Side-chain swaps in a minibinder against a halobacterial enolase

The target is an enolase from Halobacteria, and the sequence used may cover only one domain of the protein.

Target sequence: MDDHKPGGDREDAIHSEFPELYEELNSLPVTVEAVSFDGRRIETEHRTFERTIIRVRGQGVTGFGEDVTRSREAHERLREEGLALPTGDWTIGTFSDALDADSNILTQTAPRDAPEYLRWAIESAVLDLALKQSGRSLASVLDSTYEPMAFVVSLQLGDSQHIRPVNRFLDADSDIEFKIDVPDTPSDELLSALSDTGAVRILDLKAQYGSDVGAPTDPDLYRQLFETFPDALIEDPAVTDTTRPVLDEYADRVSWDAPITGVESIRNLPWEPTALNIKPCRSGTLESLCRILEYGLQHDLELYGGGMFELDAGRAHSQALASLFYPNGPNDLAPPAYHTYQADKSYPSSPLEPPAQPTGIGWYSR

The site combines a strand-and-loop stretch (target I42 to F49), a segment running into a helix (L155 to F169), and a patch formed by F309 and H339 to A343. The binder is a 70-residue miniprotein with three helices.

Starting binder: MIKIFDLLEKGDDIIENHPEDEDKGLDLYDQANMIYYNFGVKFDDPEDAERLEEYKKRLIEYLKEWDKQQ

Structure prediction before any mutation:
Amino acid sequence: MDDHKPGGDREDAIHSEFPELYEELNSLPVTVEAVSFDGRRIETEHRTFERTIIRVRGQGVTGFGEDVTRSREAHERLREEGLALPTGDWTIGTFSDALDADSNILTQTAPRDAPEYLRWAIESAVLDLALKQSGRSLASVLDSTYEPMAFVVSLQLGDSQHIRPVNRFLDADSDIEFKIDVPDTPSDELLSALSDTGAVRILDLKAQYGSDVGAPTDPDLYRQLFETFPDALIEDPAVTDTTRPVLDEYADRVSWDAPITGVESIRNLPWEPTALNIKPCRSGTLESLCRILEYGLQHDLELYGGGMFELDAGRAHSQALASLFYPNGPNDLAPPAYHTYQADKSYPSSPLEPPAQPTGIGWYSR
Amino acid sequence: MIKIFDLLEKGDDIIENHPEDEDKGLDLYDQANMIYYNFGVKFDDPEDAERLEEYKKRLIEYLKEWDKQQ
Repeated sequence: MDDHKPGGDREDAIHSEFPELYEELNSLPVTVEAVSFDGRRIETEHRTFERTIIRVRGQGVTGFGEDVTRSREAHERLREEGLALPTGDWTIGTFSDALDADSNILTQTAPRDAPEYLRWAIESAVLDLALKQSGRSLASVLDSTYEPMAFVVSLQLGDSQHIRPVNRFLDADSDIEFKIDVPDTPSDELLSALSDTGAVRILDLKAQYGSDVGAPTDPDLYRQLFETFPDALIEDPAVTDTTRPVLDEYADRVSWDAPITGVESIRNLPWEPTALNIKPCRSGTLESLCRILEYGLQHDLELYGGGMFELDAGRAHSQALASLFYPNGPNDLAPPAYHTYQADKSYPSSPLEPPAQPTGIGWYSR
Repeated sequence: MIKIFDLLEKGDDIIENHPEDEDKGLDLYDQANMIYYNFGVKFDDPEDAERLEEYKKRLIEYLKEWDKQQ
């Protein structure tokens, strides 16, 4: 076993080995002429679930981003009031600086549950635009290739806490793998059955969102999960005086999702991480995302993609990033076909193949 | 438009009137559950919220009995 601490010179090594990811992108020229918006909706009889596609145009092409703000009212205000984006000729870096200099651009659609979501939608749209204006893909600019992207299907078993939905997906495709939200009081029979499938890669405790969300803060449950699923990651545990001893014993299989918003948030974790869920929209800026990626790659962390339930362009962008940087991770980026189960439905298989002729960020063909 | 109660009612009809197709009925319940959790459906009407809770209770009891028969 290698007892050399990973990341002994982490701060310096990040800058020395991967200083160029953002710097390879921040000088890309972009011409911004107009912005427009399009809603993406799932309508149910009692609620409309909403996202907004941000379309930034220039020089005859369009870059796309997706705002995953949860508030429907925030989406309505965005589409009604618009955004006064900086127009003209920029680089990716100077455009991002201009957004910082004019705080009114992002705050005029307040209140928002996470203002970084709109920031990422704008920055990814402008990156997508810059790449398309140069006739390139993100992979091409980075001198890299998109690889087929492995994914997991994320499931909440609901109050029944029954394995049946897992088995029905496996009946459709025995190679499907899962991210399972841990129920409140899972039976030993349920956990044994889930483990016996061999298909569970992530157990999500969701205990970094607040006291009324996620699985119970129970050290006996935590130990049971680590021991029953020896090959799975345990995502977002609550760290308390009673759970810490279990978490310390299994630290190399703890992954972090909700706390990860930038490199400083990684450094503020209770211990040096080994696995991170990368959600671009939580980083806000392209620079922050790049610094997270540089950190994770430099420190040889287990990275995998996640999202905030993007319906369209945002999912494709997250898939493109996973294809470039962590294609074999347990990416929680399944195609939208997996959002609802239907008997006799054919589902796209893991891994997802890259588009044949990618432009822009690369996985969104519009 | 996705109508969660239409899925649940169709599932009930299959379970009650077409027991040879029980897997299809259960699939409709599973579909409704996934829509509820994935899209954050909220029932502000107390009658609808109560109706959903009664569905959940019936499903839980049905699946427990189904497990015993497997």

Initially, the binder's N-terminus lies along target E43 to E45, helix 2 spans the site from target R164 to F49, and helix 3 passes target D159 to H162. All structures and binding effects here are computed rather than measured, and may be mistaken. Each variant is built on and compared with the parent, the best design up to that point. Swaps always refer to binder residues.

Variant 1. In the Q31→K/K42→H variant, predicted recognition of the target is poorer. In the parent, binder Q31 on helix 2 rests against target Y341, while binder K42, in a loop, only grazes target H46. The variant cannot be placed on the target with confidence, so its contacts offer no explanation and neither swap can be singled out. The starting design remains the parent.

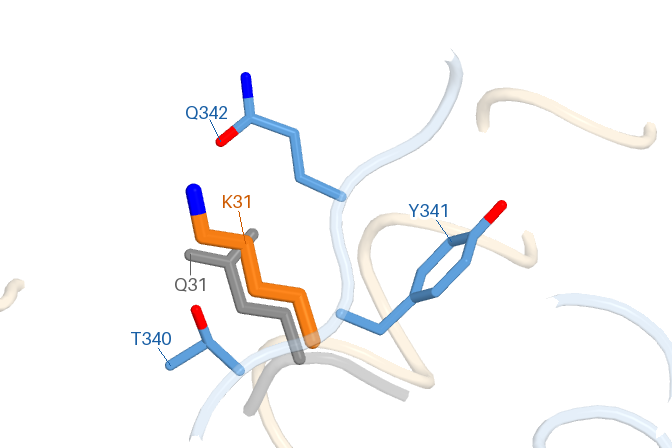
Q31→K near target T340, Y341 and Q342, with the old side chain in gray, the new one in orange and target residues in blue. These views use one predicted model apiece and draw its polar contacts as dashes; the text follows the consensus of the predictions, so the two can differ.

Variant 2. The pair L26→W/D67→S is predicted to be strongly affinity-reducing. Binder L26 on helix 2 lies against target R164, and binder D67 on helix 3 hydrogen-bonds to target H162. Tryptophan may crowd the arginine, and serine may be too short to reach the histidine, but no reliable bound arrangement emerges to test either idea. Both swaps are dropped.

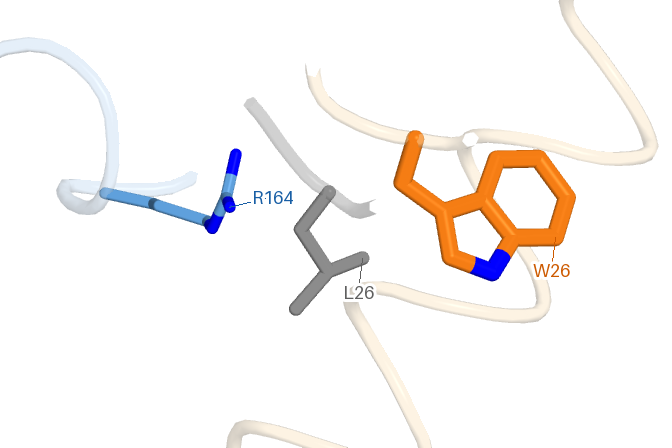
L26→W beside target R164.

Variant 3. With K42→E, modelled binding comes out stronger than for the parent. The loop lysine only brushes target H46, and the glutamate lightly touches both H46 and R47. Since no salt bridge forms, the gain plausibly reflects longer-range electrostatics, with a negative charge replacing a positive one near an arginine. It outweighs the loss of contacts from binder I2 to target T44 and from binder K3 to target E45. This variant becomes the parent.

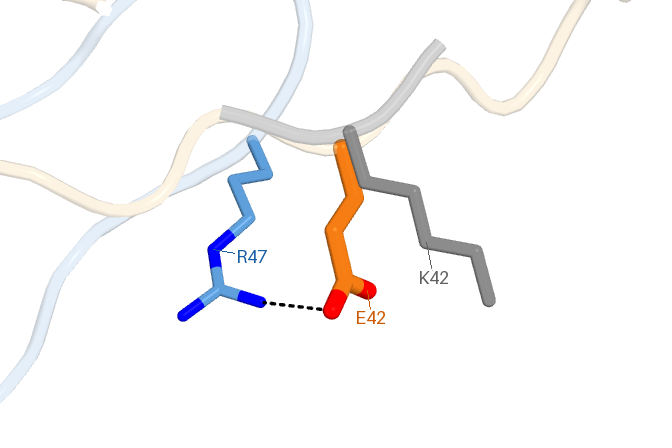
K42→E beside target R47.

Variant 4. Checked in silico, F5→L makes essentially no difference to binding. Binder F5 on helix 1 hydrogen-bonds to target E45 through its backbone and leans on target H46. Leucine keeps the hydrogen bond and gives up the histidine contact, which suggests that the ring contributes little. The parent is kept.

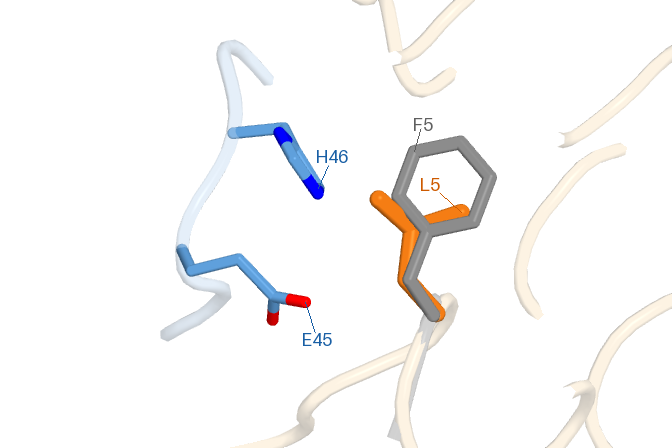
F5→L near target E45 and H46.

Variant 5. Three swaps are made together, K3→S/D30→F/W66→Y, and the predicted outcome for binding is a large improvement. On helix 2, binder D30 gives up a salt bridge to target R164, and the phenylalanine instead covers R164 and P165, whose flat guanidinium group and nonpolar ring suit an aromatic partner. On helix 3, binder position 66 moves its contact from target H162 to R164. Near the N-terminus, both lysine and serine barely reach target E45. Binder Y37 also gains a hydrogen bond to the backbone of target D159, while binder I60 loses contact with that residue. The new aromatic cover is a plausible cause, although the credit cannot be divided. All three swaps are carried forward.

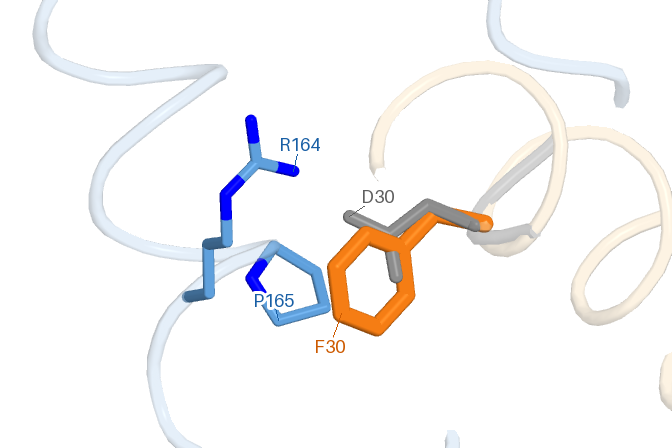
D30→F beside target R164 and P165.

Variant 6. In the F30→Y variant, computed recognition of the target is far poorer. The ring keeps its contact with target P165 but exchanges R164 for Y341. Binder M34 loses target F169, binder V41 loses target H46, and the hydrogen bond from binder Y37 to target D159 disappears. A new contact between binder S3 and target E45 does not compensate. Because only a hydroxyl is added, the likely reading is that this space fits a plain ring closely and accommodates a polar tip badly. F30 stays.

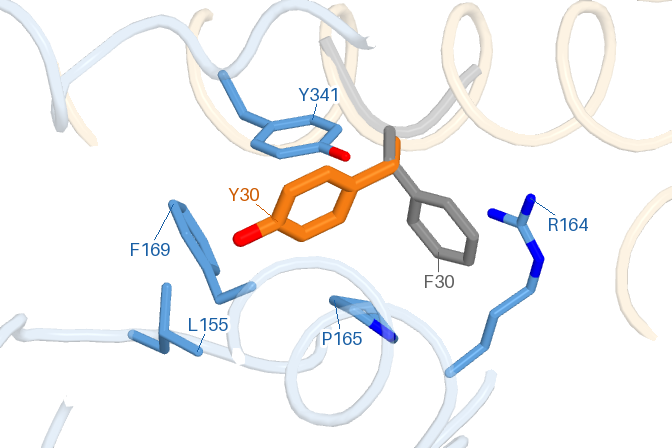
F30→Y among target L155, R164, P165, F169 and Y341.

Variant 7. The combination L26→Y/F30→D/L63→N is predicted to reduce affinity sharply. Binder D30 restores the original salt bridge to target R164 and touches P165, but tyrosine at binder position 26 makes only slight contact with the arginine that leucine lay against. On helix 3, binder N63 still meets target H162. Binder D27 also loses target Y341, and binder K56 loses its close fit against target D159. The result is consistent with a preference for nonpolar cover around R164, though no swap is isolated. The parent is unchanged.

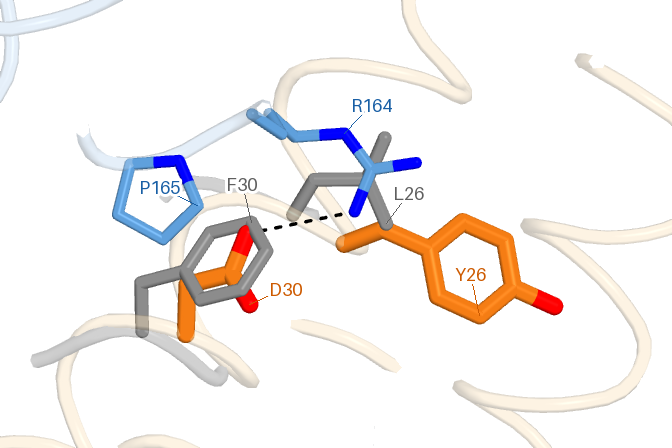
F30→D and L26→Y beside target R164 and P165.

Variant 8. With D23→W/G40→Q/I60→N, predicted binding is weaker than for the parent. Binder D23 on helix 2 holds target R164 by a salt bridge and a backbone hydrogen bond, both of which tryptophan replaces with simple surface contact. In the loop, binder Q40 reaches target F49, where glycine only skimmed target R47. On helix 3, binder N60 largely withdraws from target S160, and elsewhere binder L26 loses target R164. The weakened hold on the arginine may outweigh the new contacts, but any of the swaps could contribute. None is kept.

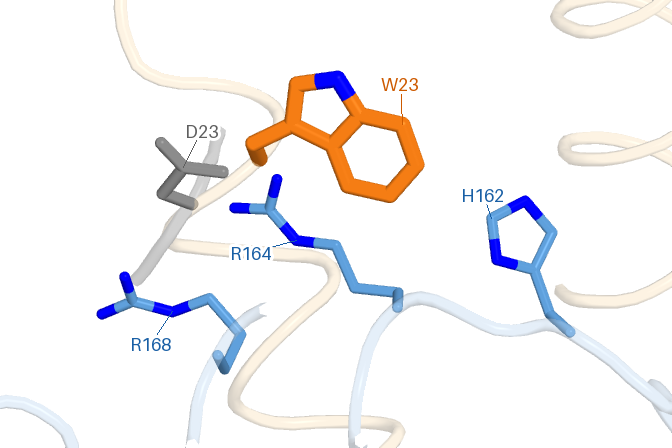
D23→W near target H162, R164 and R168.

Variant 9. Checked in silico, M1→N looks like a major downgrade in binding. The binder's terminal methionine lies across target T44 and E45, whereas asparagine scarcely touches target E43. Distant contacts also go, including the hydrogen bond from binder Y37 to target D159 and the contact of binder Y66 with target R164. A long, flexible, nonpolar side chain may secure this end of the binder in a way that a short amide cannot. M1 is retained.

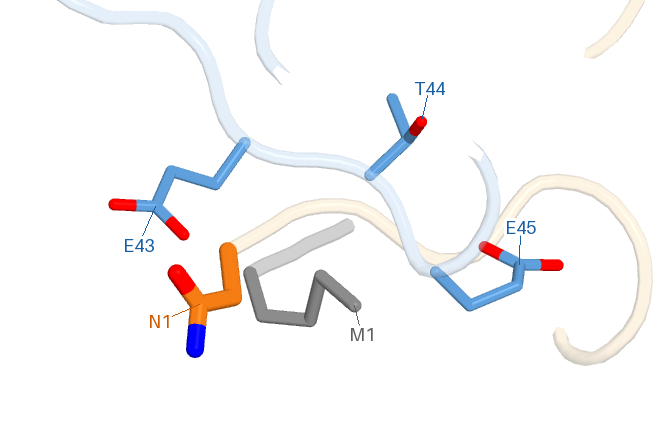
M1→N beside target E43, T44 and E45.

Variant 10. A single swap is made on helix 2, N38→I, and the computed outcome for binding is a decline. Asparagine sits against target F309 and hydrogen-bonds to the backbone of target H339. Isoleucine touches both residues but cannot form that bond, probably leaving a backbone polar group without its partner. Binder I4 and F5 also lose their backbone hydrogen bonds to target E45. The parent keeps N38.

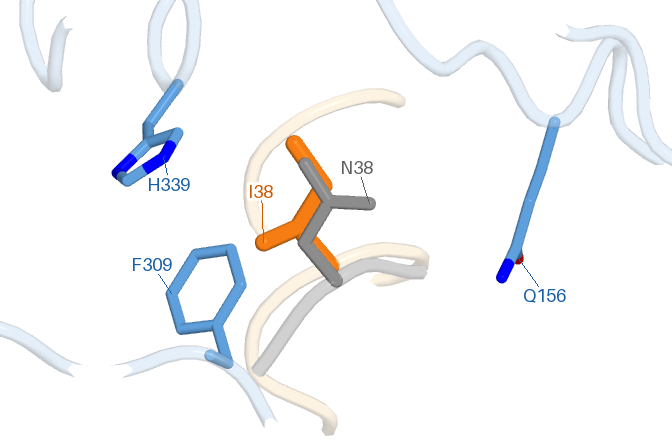
N38→I among target Q156, F309 and H339.

Variant 11. In the D23→I/F39→Y/F43→W variant, predicted recognition of the target is reduced. Binder I23 touches target R164 without the aspartate's salt bridge or backbone hydrogen bond, and binder L26 and Y66 lose the arginine too. At the end of helix 2, binder Y39 keeps target I42, F49 and H339 but trades F309 for T340. In the loop, binder W43 meets target H46 as phenylalanine did. The parallel with variant 8 points toward D23, although it is never changed alone. These swaps are discarded.

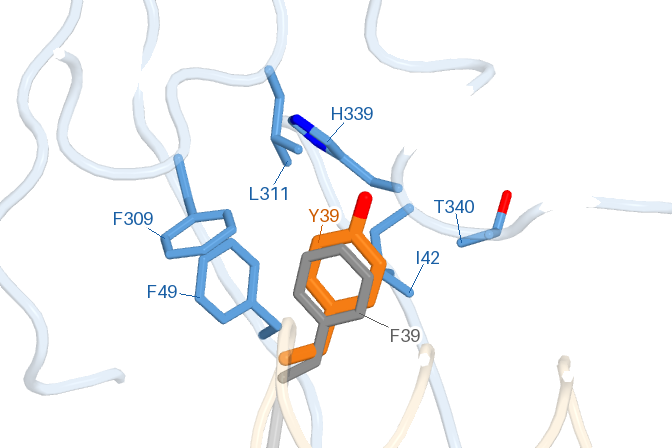
F39→Y among target I42, F49, F309, L311, H339 and T340.

Variant 12. The pair K56→Q/L59→Y, both on helix 3, is predicted to be affinity-enhancing. Binder Q56 gives up the lysine's salt bridge and only grazes target D159, while binder Y59 settles against target S160, which leucine hardly reached. Binder I60 regains contact with target D159, and the acidic binder E53 no longer lies close to that aspartate. Fuller coverage of this target loop and less charge repulsion may offset the lost salt bridge, as well as the loss of binder Y37's hydrogen bond and binder I35's contact with target T340. The two swaps, whose effects are not separated, enter the parent together.

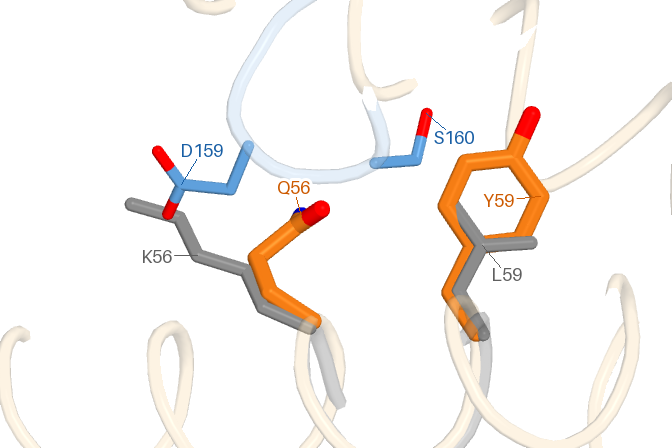
K56→Q and L59→Y beside target D159 and S160.

Variant 13. With F5→L, now made in the updated parent, modelled binding comes out about equal. Leucine again lacks the ring's contact with target H46 but makes a backbone hydrogen bond to target E45. Binder I35 replaces binder F39 against target T340, and binder V41 gains target T44. These exchanges appear to balance, supporting the view that position 5 tolerates either side chain. F5 remains.

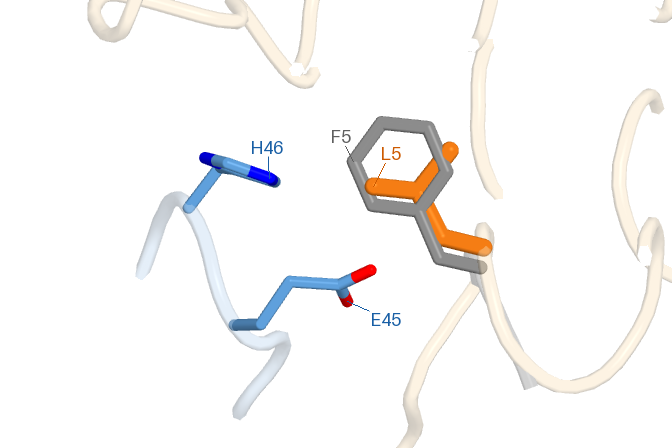
F5→L near target E45 and H46.

Variant 14. Checked in silico, M1→Y/D27→I/I35→Y appears to bind much more weakly. Binder Y1 leaves target E43 to E45 to lie against and hydrogen-bond with target R41. On helix 2, binder I27 keeps target Y341 but forfeits the aspartate's salt bridges to target R164 and R168, while position 35 remains a marginal contact. The binder sits differently, with its N-terminal backbone pairing moving from binder I2 to I4. Either this slippage or the lost salt bridges could account for the decline. The swaps are not adopted.

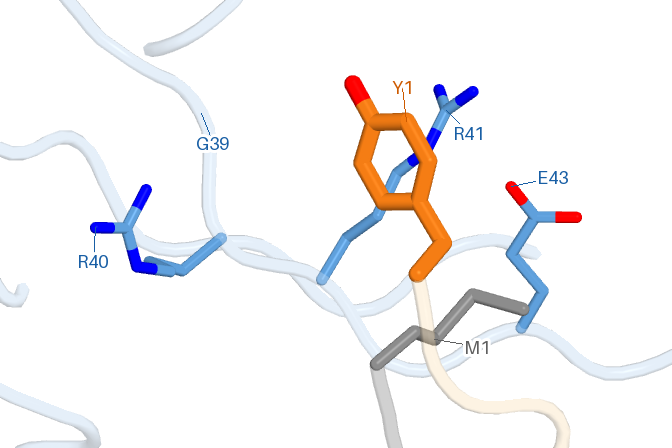
M1→Y near target G39, R40, R41 and E43, with the old binder superimposed on the new placement.

The best design overall is variant 12, which carries K3→S/D30→F/K42→E/K56→Q/L59→Y/W66→Y. It is predicted to bind far better than the starting design, and its interface is modelled with confidence.

Final binder: MISIFDLLEKGDDIIENHPEDEDKGLDLYFQANMIYYNFGVEFDDPEDAERLEEYQKRYIEYLKEYDKQQ

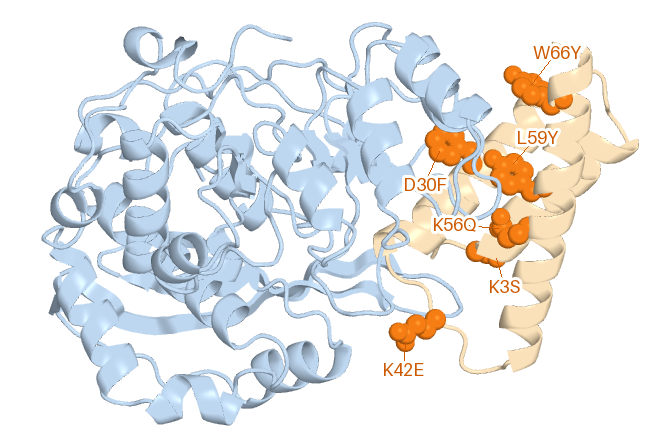
The final complex, with the target in pale blue, the binder in pale orange and side chains that differ from the start as orange spheres.

For this target, the predictions favor a helix 2 that combines charge pairing with nonpolar cover. Binder F30 fits among target P165, R168, F169 and Y341, while binder N38 supplies an amide to the backbone of target H339. Acidic binder D23 and D27 pair with the target's arginines, with binder L26 alongside, although the evidence for these three comes only from combined swaps. Binder M34 and F39 provide further hydrophobic contact, but their importance is not tested individually.

At the edges, the predictions favor methionine at binder position 1, next to the backbone pairing with target E43 and E45, and glutamate at binder position 42, near target R47. Binder Q56 with Y59 suits the target's D159–S160 loop, S3 and Y66 are supported only together with F30, and position 5 accepts phenylalanine or leucine. The clearest swaps to avoid are F30→Y, M1→N and N38→I, and removing the acids that face target R164 and R168 from positions 23 and 27 also appears unfavorable.